Substitutions in a minibinder against a Streptomyces SUKH-3 domain-containing protein

A loop methionine, flanked by leucine and tyrosine, marks the binding site on this SUKH-3 domain-containing protein from Streptomyces.

Target sequence: MSVLKSPEEVDAWLANAGWHPGRRCDDLAATEIEDARASFRNDGGSLDVIQPAVEFLREHIGLVAPLHDSPEDVVMFFPRLMYRGAAEDVQELADGLGKKVFPIAHDTYDGGTFLMDEAGRFFYLHHSGEYFLGNDKYSALMSYSRGYPLDDAEDYYA

Starting binder, 71 residues: GLTPPQRWQKAIDDLKALIEKKKAIGSDQAQEYVQMMSVFALELEKLIENGAPKDKKDAVAGQIEFIIEND

This is the structural model for those sequences.
């Protein structure tokens, strides 16, 4: 994946995965949100719904966007947990921020989880740490595409 | 118990069986899960084919097992 240098390049990347302006998948998003909450309960946690994540998922749910030449290296826009113990990791981030967070995507390349908080900010959980991506979708995906260094999520703790 | 190669292959086989089950349902949600699950099956197959480190194959197999358990 090339570095996404503008909101227009973000839109083009998403459009290649099936996104378009005005995309709405309300019923699918609601179902996937409830499945994510069940996944958290099965992993020993709980997950509160937050409206910024609901609106984001209504637009992006189900998209699978390629990162590299390999078709298995993608960002998947699904809120479900992808590994055992993820609920604790998400709770630790929320506790630090002093805000609720909600997962909205995962990558298969680095194995990270994308989350939104109640303020609409974007964060990235990775085995190396917790990171801030941006204050909106465009800055977040542009920052993710540039790679490290990223701001530590700790810089945004309450 | 299973050897690591047997575990990896079982995870793939079980996920492919779940994919076929979801295809038969045919709902919008099931189709989206088919897409997601197919990515994981492909990832582990490629890791095995390329001789990736055991730890990486174990991690992806664990993700597949978690996905199946939480279906």
């Amino acid at each position: 994946m090339s570095v996404l240098k503008s909101p227009e390049e973000v839109d083009a990347w998403l459009a290649n995965a099936g996104w378009h302006p005005g995309r709405r998948c309300d019923d699918l998003a609601a179902t996937e949100i409830e499945d994510a909450r069940a996944s958290f309960r099965n992993d020993g946690g709980s997950l509160d719904v937050i409206q910024p994540a609901v609106e984001f998922l209504r637009e992006h749910i189900g998209l699978v966007a390629p990162l590299h030449d390999s078709p298995e290296d993608v960002v998947m826009f699904f809120p479900r947990l992808m590994y055992r113990g993820a609920a604790e990791d998400v709770q630790e981030l929320a506790d630090g921020l002093g805000k609720k967070v909600f997962p909205i995507a995962h990558d298969t390349y680095d194995g990270g989880t994308f989350l939104m908080d109640e303020a609409g900010r974007f964060f990235y959980l990775h085995h190396s740490g917790e990171y801030f991506l941006g204050n909106d979708k465009y800055s977040a995906l542009m920052s993710y595409s540039r790679g490290y260094p990223l701001d530590d999520a700790e810089d945004y703790y309450a | 118990g299973l050897t690591p190669p047997q575990r990896w292959q079982k995870a793939i086989d079980d996920l492919k069986a779940l994919i076929e089950k979801k295809k038969a349902i045919g709902s919008d949600q099931a189709q989206e899960y088919v897409q997601m699950m197919s990515v994981f099956a492909l990832e582990l197959e490629k890791l095995i084919e390329n001789g990736a480190p055991k730890d990486k194959k174990d991690a992806v197999a664990g993700q597949i097992e978690f996905i199946i358990e939480n279906d």

That methionine is M82. Nearby, the target's strands present nonpolar V64, V74, M76 and F78, bordered by acidic E72 and D73 in a loop and by E32 and D35 in a helix. The binder meets this surface with helices 2 and 3. All structures and binding effects described here are computed, and none has been measured. Each variant makes one substitution in the parent, meaning the best design so far, and is compared with it.

1. D28E lengthens an acidic side chain on binder helix 2 that has no stable contact with the target. Predicted binding is essentially unchanged, and the parent stays. The glutamate reaches target L28, and binder K56 gains a hydrogen bond to the backbone of target Y109, while binder V39 loses contact with target E72. These gains and losses may offset each other.

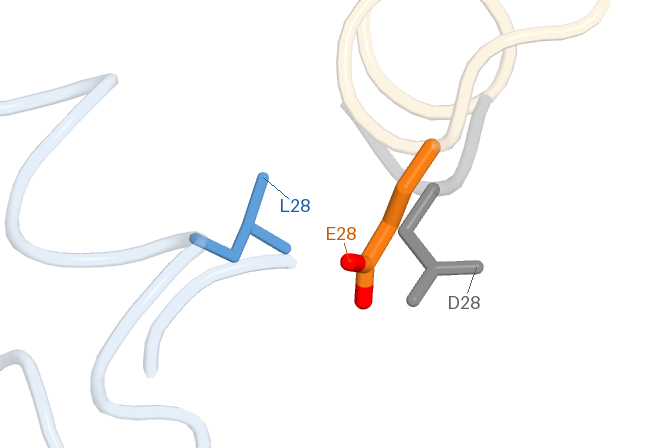
D28E beside target L28, with the old side chain in gray, the new one in orange and the target in blue. In every panel, a dashed line is a polar contact in that particular model; only those that persist from model to model count as bonds in the text.

2. Q29N shortens a helix 2 amide that lies against target L28 and T31 and hydrogen-bonds to D35. This variant is less likely to bind, by the model, and is set aside. The asparagine cannot be placed reliably, so there are no new contacts from which to explain the result.

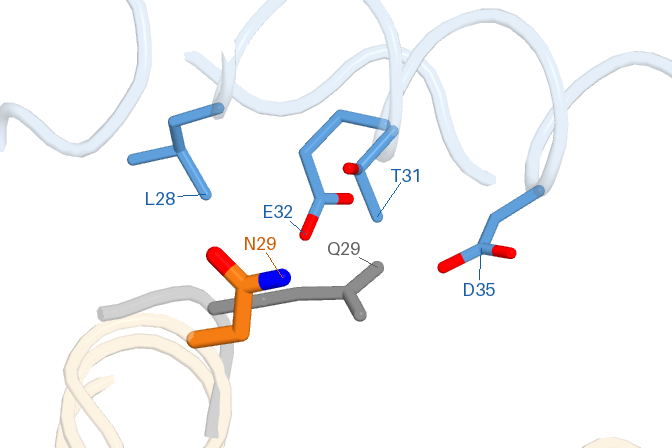
Q29N with target L28, T31, E32 and D35.

3. E32A trims a glutamate on binder helix 2 that rests against target L28, G62 and F78. Predicted binding is improved, and the variant becomes the parent. The alanine keeps only the contact with F78, while binder Q29 gains a hydrogen bond to the target's own E32. A carboxylate is costly to shield from water, so a small nonpolar group probably suits this hydrophobic patch better, even though it touches less of it.

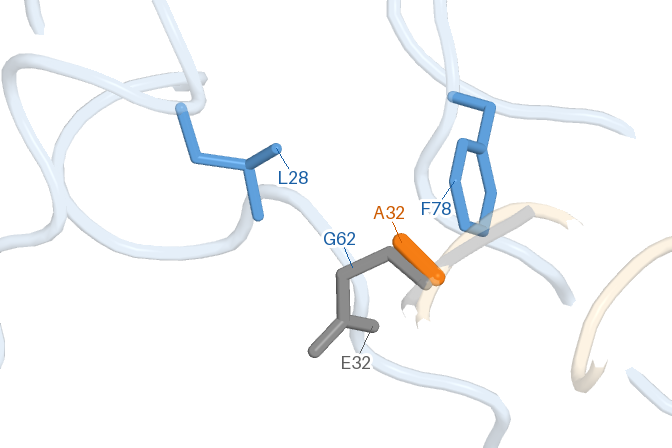
Binder E32A with target L28, G62 and F78.

4. I67M puts a flexible, unbranched side chain on helix 3, where the isoleucine contacts target M82 and makes a backbone hydrogen bond to R80. The substitution is expected to hurt and is dropped. The new methionine only grazes R80. Binder M36 also loses target M82, and binder V39 loses target M76, which suggests that the isoleucine helps seat neighboring helix 2.

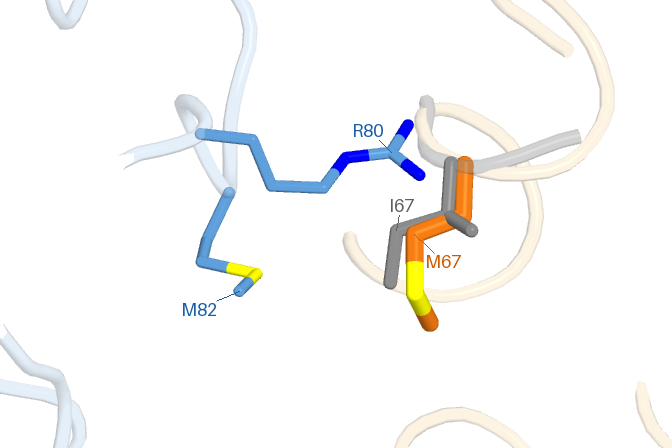
I67M near target R80 and M82.

5. I67V keeps the branching of that isoleucine but removes a carbon from its place beside target R80 and M82. Predicted binding is reduced, so I67 stays. Valine makes only marginal contact with M82, and binder M36 and V39 lose target R80 and M76, respectively. Taken with the methionine result, this implies that the position depends on both the size and the shape of isoleucine.

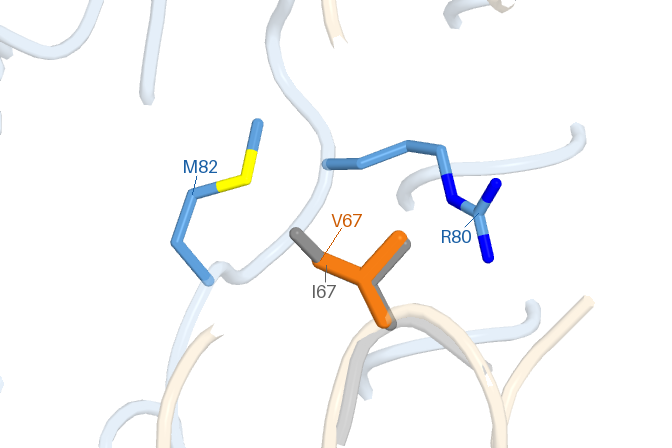
I67V near target R80 and M82.

6. Q29N is now made in the parent carrying A32, where the glutamine touches target L28 and T31 and hydrogen-bonds to target E32 and D35. The model finds binding about as likely as before, and Q29 is retained. Asparagine keeps only T31, presumably for lack of reach. The shorter amide helps in neither background, but the contacts do not explain why losing the hydrogen bonds costs so little here.

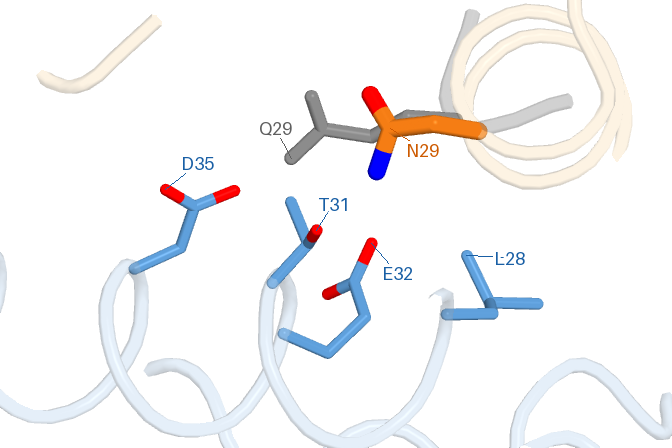
Q29N alongside target L28, T31, E32 and D35.

7. F40T exchanges an aromatic ring on helix 2, nestled against target M76, M82 and T108, for a small polar side chain. This is predicted to impair binding, and F40 stays. Threonine finds no lasting contact, binder M36 separates from target R80 and M82, and binder V39 separates from target M76. Methionines pack well around aromatic rings, so the phenylalanine probably anchors this nonpolar area and steadies its neighbors.

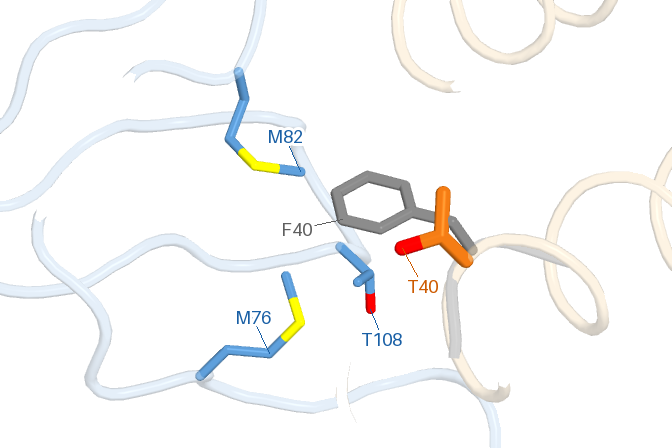
F40T facing target M76, M82 and T108.

8. E69R reverses the charge of a helix 3 residue that forms a salt bridge with target R84. By the model, the variant is less likely to bind, and it is not carried forward. The new arginine only brushes R84, and binder Q29 loses its hydrogen bond to target E32. The likely cause is the replacement of an attractive charge pair with a repulsive one.

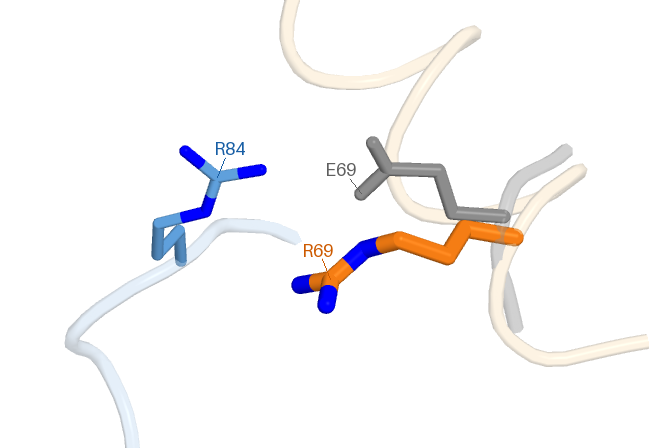
E69R opposite target R84.

9. Q63Y places an aromatic ring on helix 3, where the glutamine just reaches target M82 and Y83. Predicted binding is reduced, and the parent stands. Tyrosine does settle against target M82, Y83 and G111, but binder M36 loses target M82, binder V39 loses target M76, and binder N70 loses its hydrogen bond to target N42. The bulky ring may gain its local packing by shifting the rest of the interface.

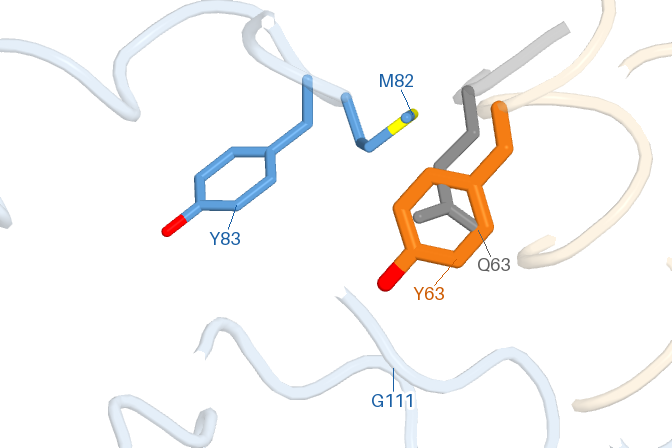
Q63Y with target M82, Y83 and G111.

10. E43K reverses the charge of a helix 2 glutamate lying against target E72. Predicted binding is greatly improved, and this variant is the new parent. Lysine keeps the E72 contact, forms a salt bridge with target D73 and donates a hydrogen bond to the backbone of target T108. The effect is probably so large because one substitution both relieves repulsion from the acidic loop and adds attraction to it.

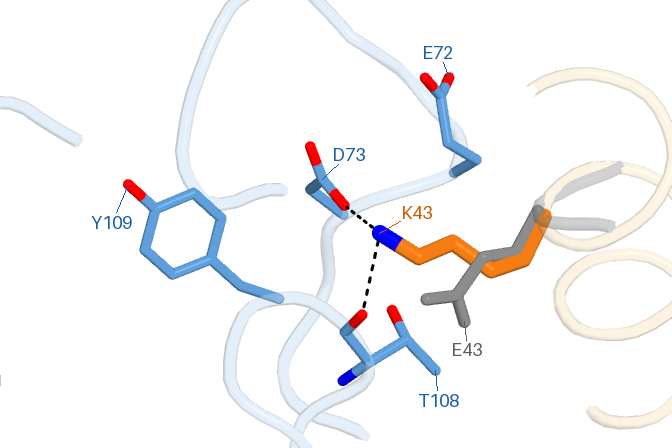
E43K with target E72, D73, T108 and Y109.

11. L42N swaps a helix 2 leucine, which sits against target P71 and E72, for an amide of similar size. The change is expected to hurt binding, so the leucine remains. The binder's new asparagine loses P71 and scarcely meets E72. Although the loop is acidic, its proline ring and the methylene groups of its glutamate offer a nonpolar surface that leucine probably covers better.

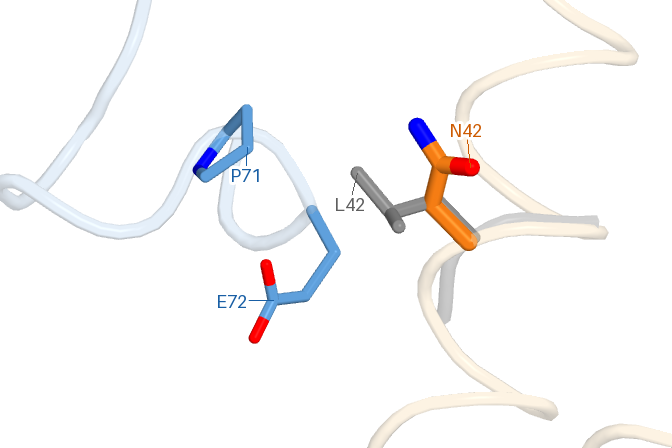
Binder L42N beside target P71 and E72.

12. Y33H puts a smaller ring on helix 2, where the tyrosine hydrogen-bonds to target E32 and D35 and leans on target E32 and F78. The substitution is predicted to improve binding and is carried forward. Histidine keeps a hydrogen bond to target E32 and gains one to R80, giving up D35 and F78. Its ring nitrogens can donate and accept hydrogen bonds, which may suit a spot between an acidic and a basic residue.

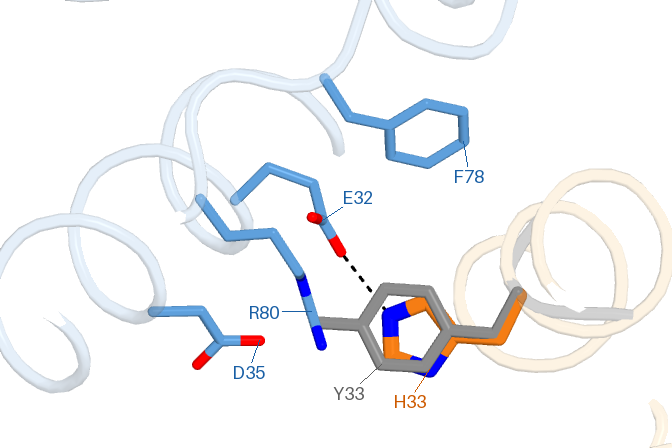
Y33H with target E32, D35, F78 and R80.

13. W8Y exchanges one aromatic residue for another on helix 1, at a position with no persistent target contact. Predicted binding stays about the same, and W8 is kept. Tyrosine does not engage the target either, consistent with a position outside the interface that tolerates either ring.

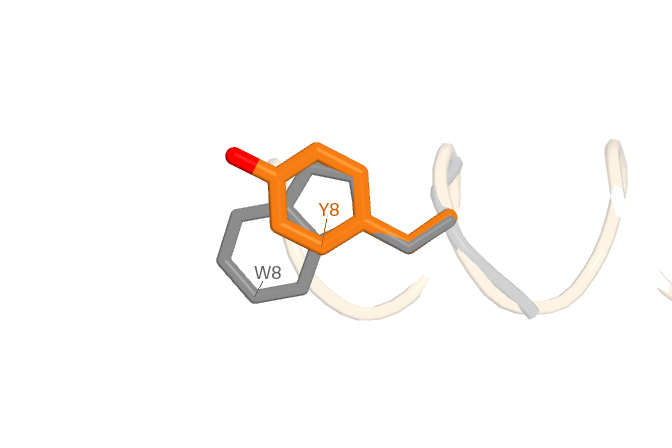
W8Y, with no target residue near enough to be drawn.

14. A59F adds a large ring on helix 3, where the alanine makes no regular contact with the target. It is expected neither to help nor to hurt appreciably, and the parent keeps A59. The phenylalanine reaches target Y83. This aromatic contact may be too peripheral or exposed to contribute much.

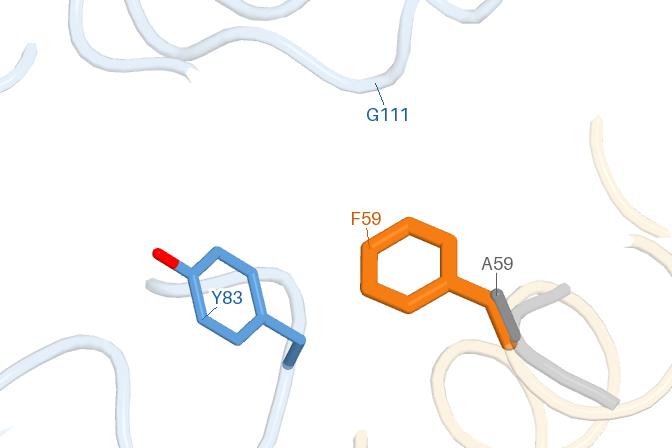
A59F near target Y83 and G111.

15. Q35R replaces a helix 2 glutamine that rests on target V64 with a longer, positively charged side chain. Predicted binding is effectively unchanged, so Q35 remains. Arginine leaves V64 and hydrogen-bonds to the backbone of target G62, apparently trading one interaction for another of similar worth.

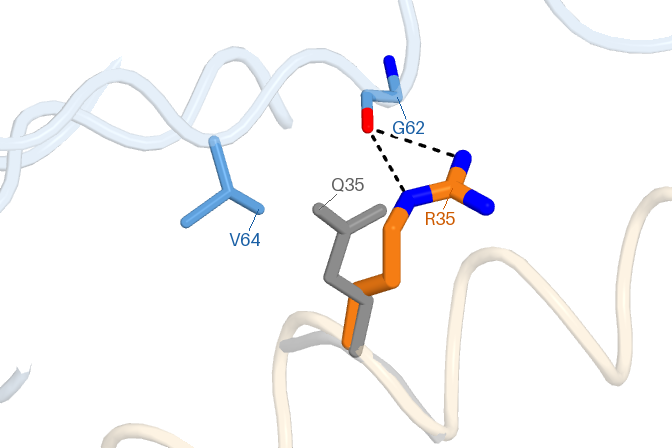
Q35R with target G62 and V64.

16. N70F replaces a helix 3 amide that hydrogen-bonds to target N42 with a nonpolar ring. The variant is about as likely to bind as the parent, by the model, and is not adopted. Phenylalanine lies along target D35, A38, S39 and N42, while binder F66 loses contact with target D43. Broader packing on this mostly polar surface may only just repay the lost hydrogen bond and the disturbance to F66.

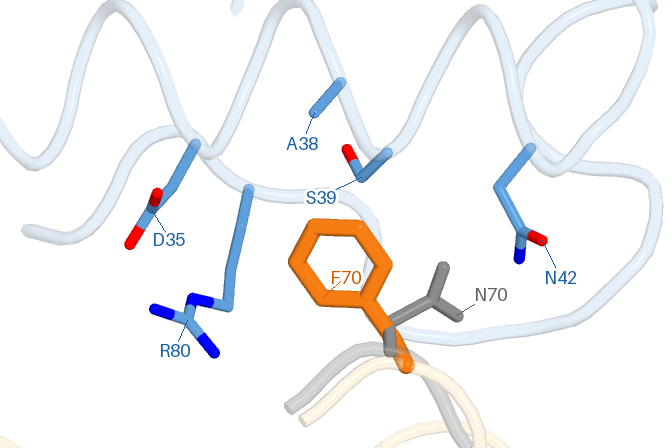
N70F with target D35, A38, S39, N42 and R80.

The best design overall is variant 12, which combines E32A, E43K and Y33H. Its predicted binding is greatly improved over the start, and its interface is modelled with confidence.

Final binder sequence: GLTPPQRWQKAIDDLKALIEKKKAIGSDQAQAHVQMMSVFALKLEKLIENGAPKDKKDAVAGQIEFIIEND

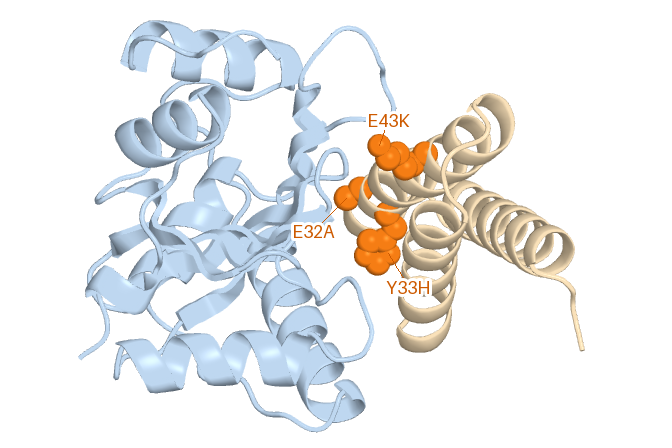
The whole final complex, with the target in pale blue, the binder in pale orange and the side chains from E32A, E43K and Y33H as orange spheres.

Against this target, the predictions favor a nonpolar center with well-matched polar edges. On binder helix 2, M36, V39 and F40 together cover target V74, M76, F78, M82 and T108, while binder L42 covers target P71 and E72. On helix 3, F66 and I67 meet the loop around target M82. The model prefers phenylalanine to threonine at binder position 40, leucine to asparagine at 42, and isoleucine to methionine or valine at 67. The roles of M36, V39 and F66 are inferred from contacts alone.

Around that center, the predictions favor a positive side chain at binder position 43 facing target E72 and D73, the largest single gain, and a negative one at 69 facing target R84. They also favor a small nonpolar residue at 32 over target F78, histidine at 33 between target E32 and R80, and, less firmly, glutamine at 29. They argue against pairing like charges and against replacing the hydrophobic anchors with polar residues. Added aromatic bulk on helix 3 touches more of the target, yet leaves predicted binding unchanged at 59 and 70 and reduces it at 63.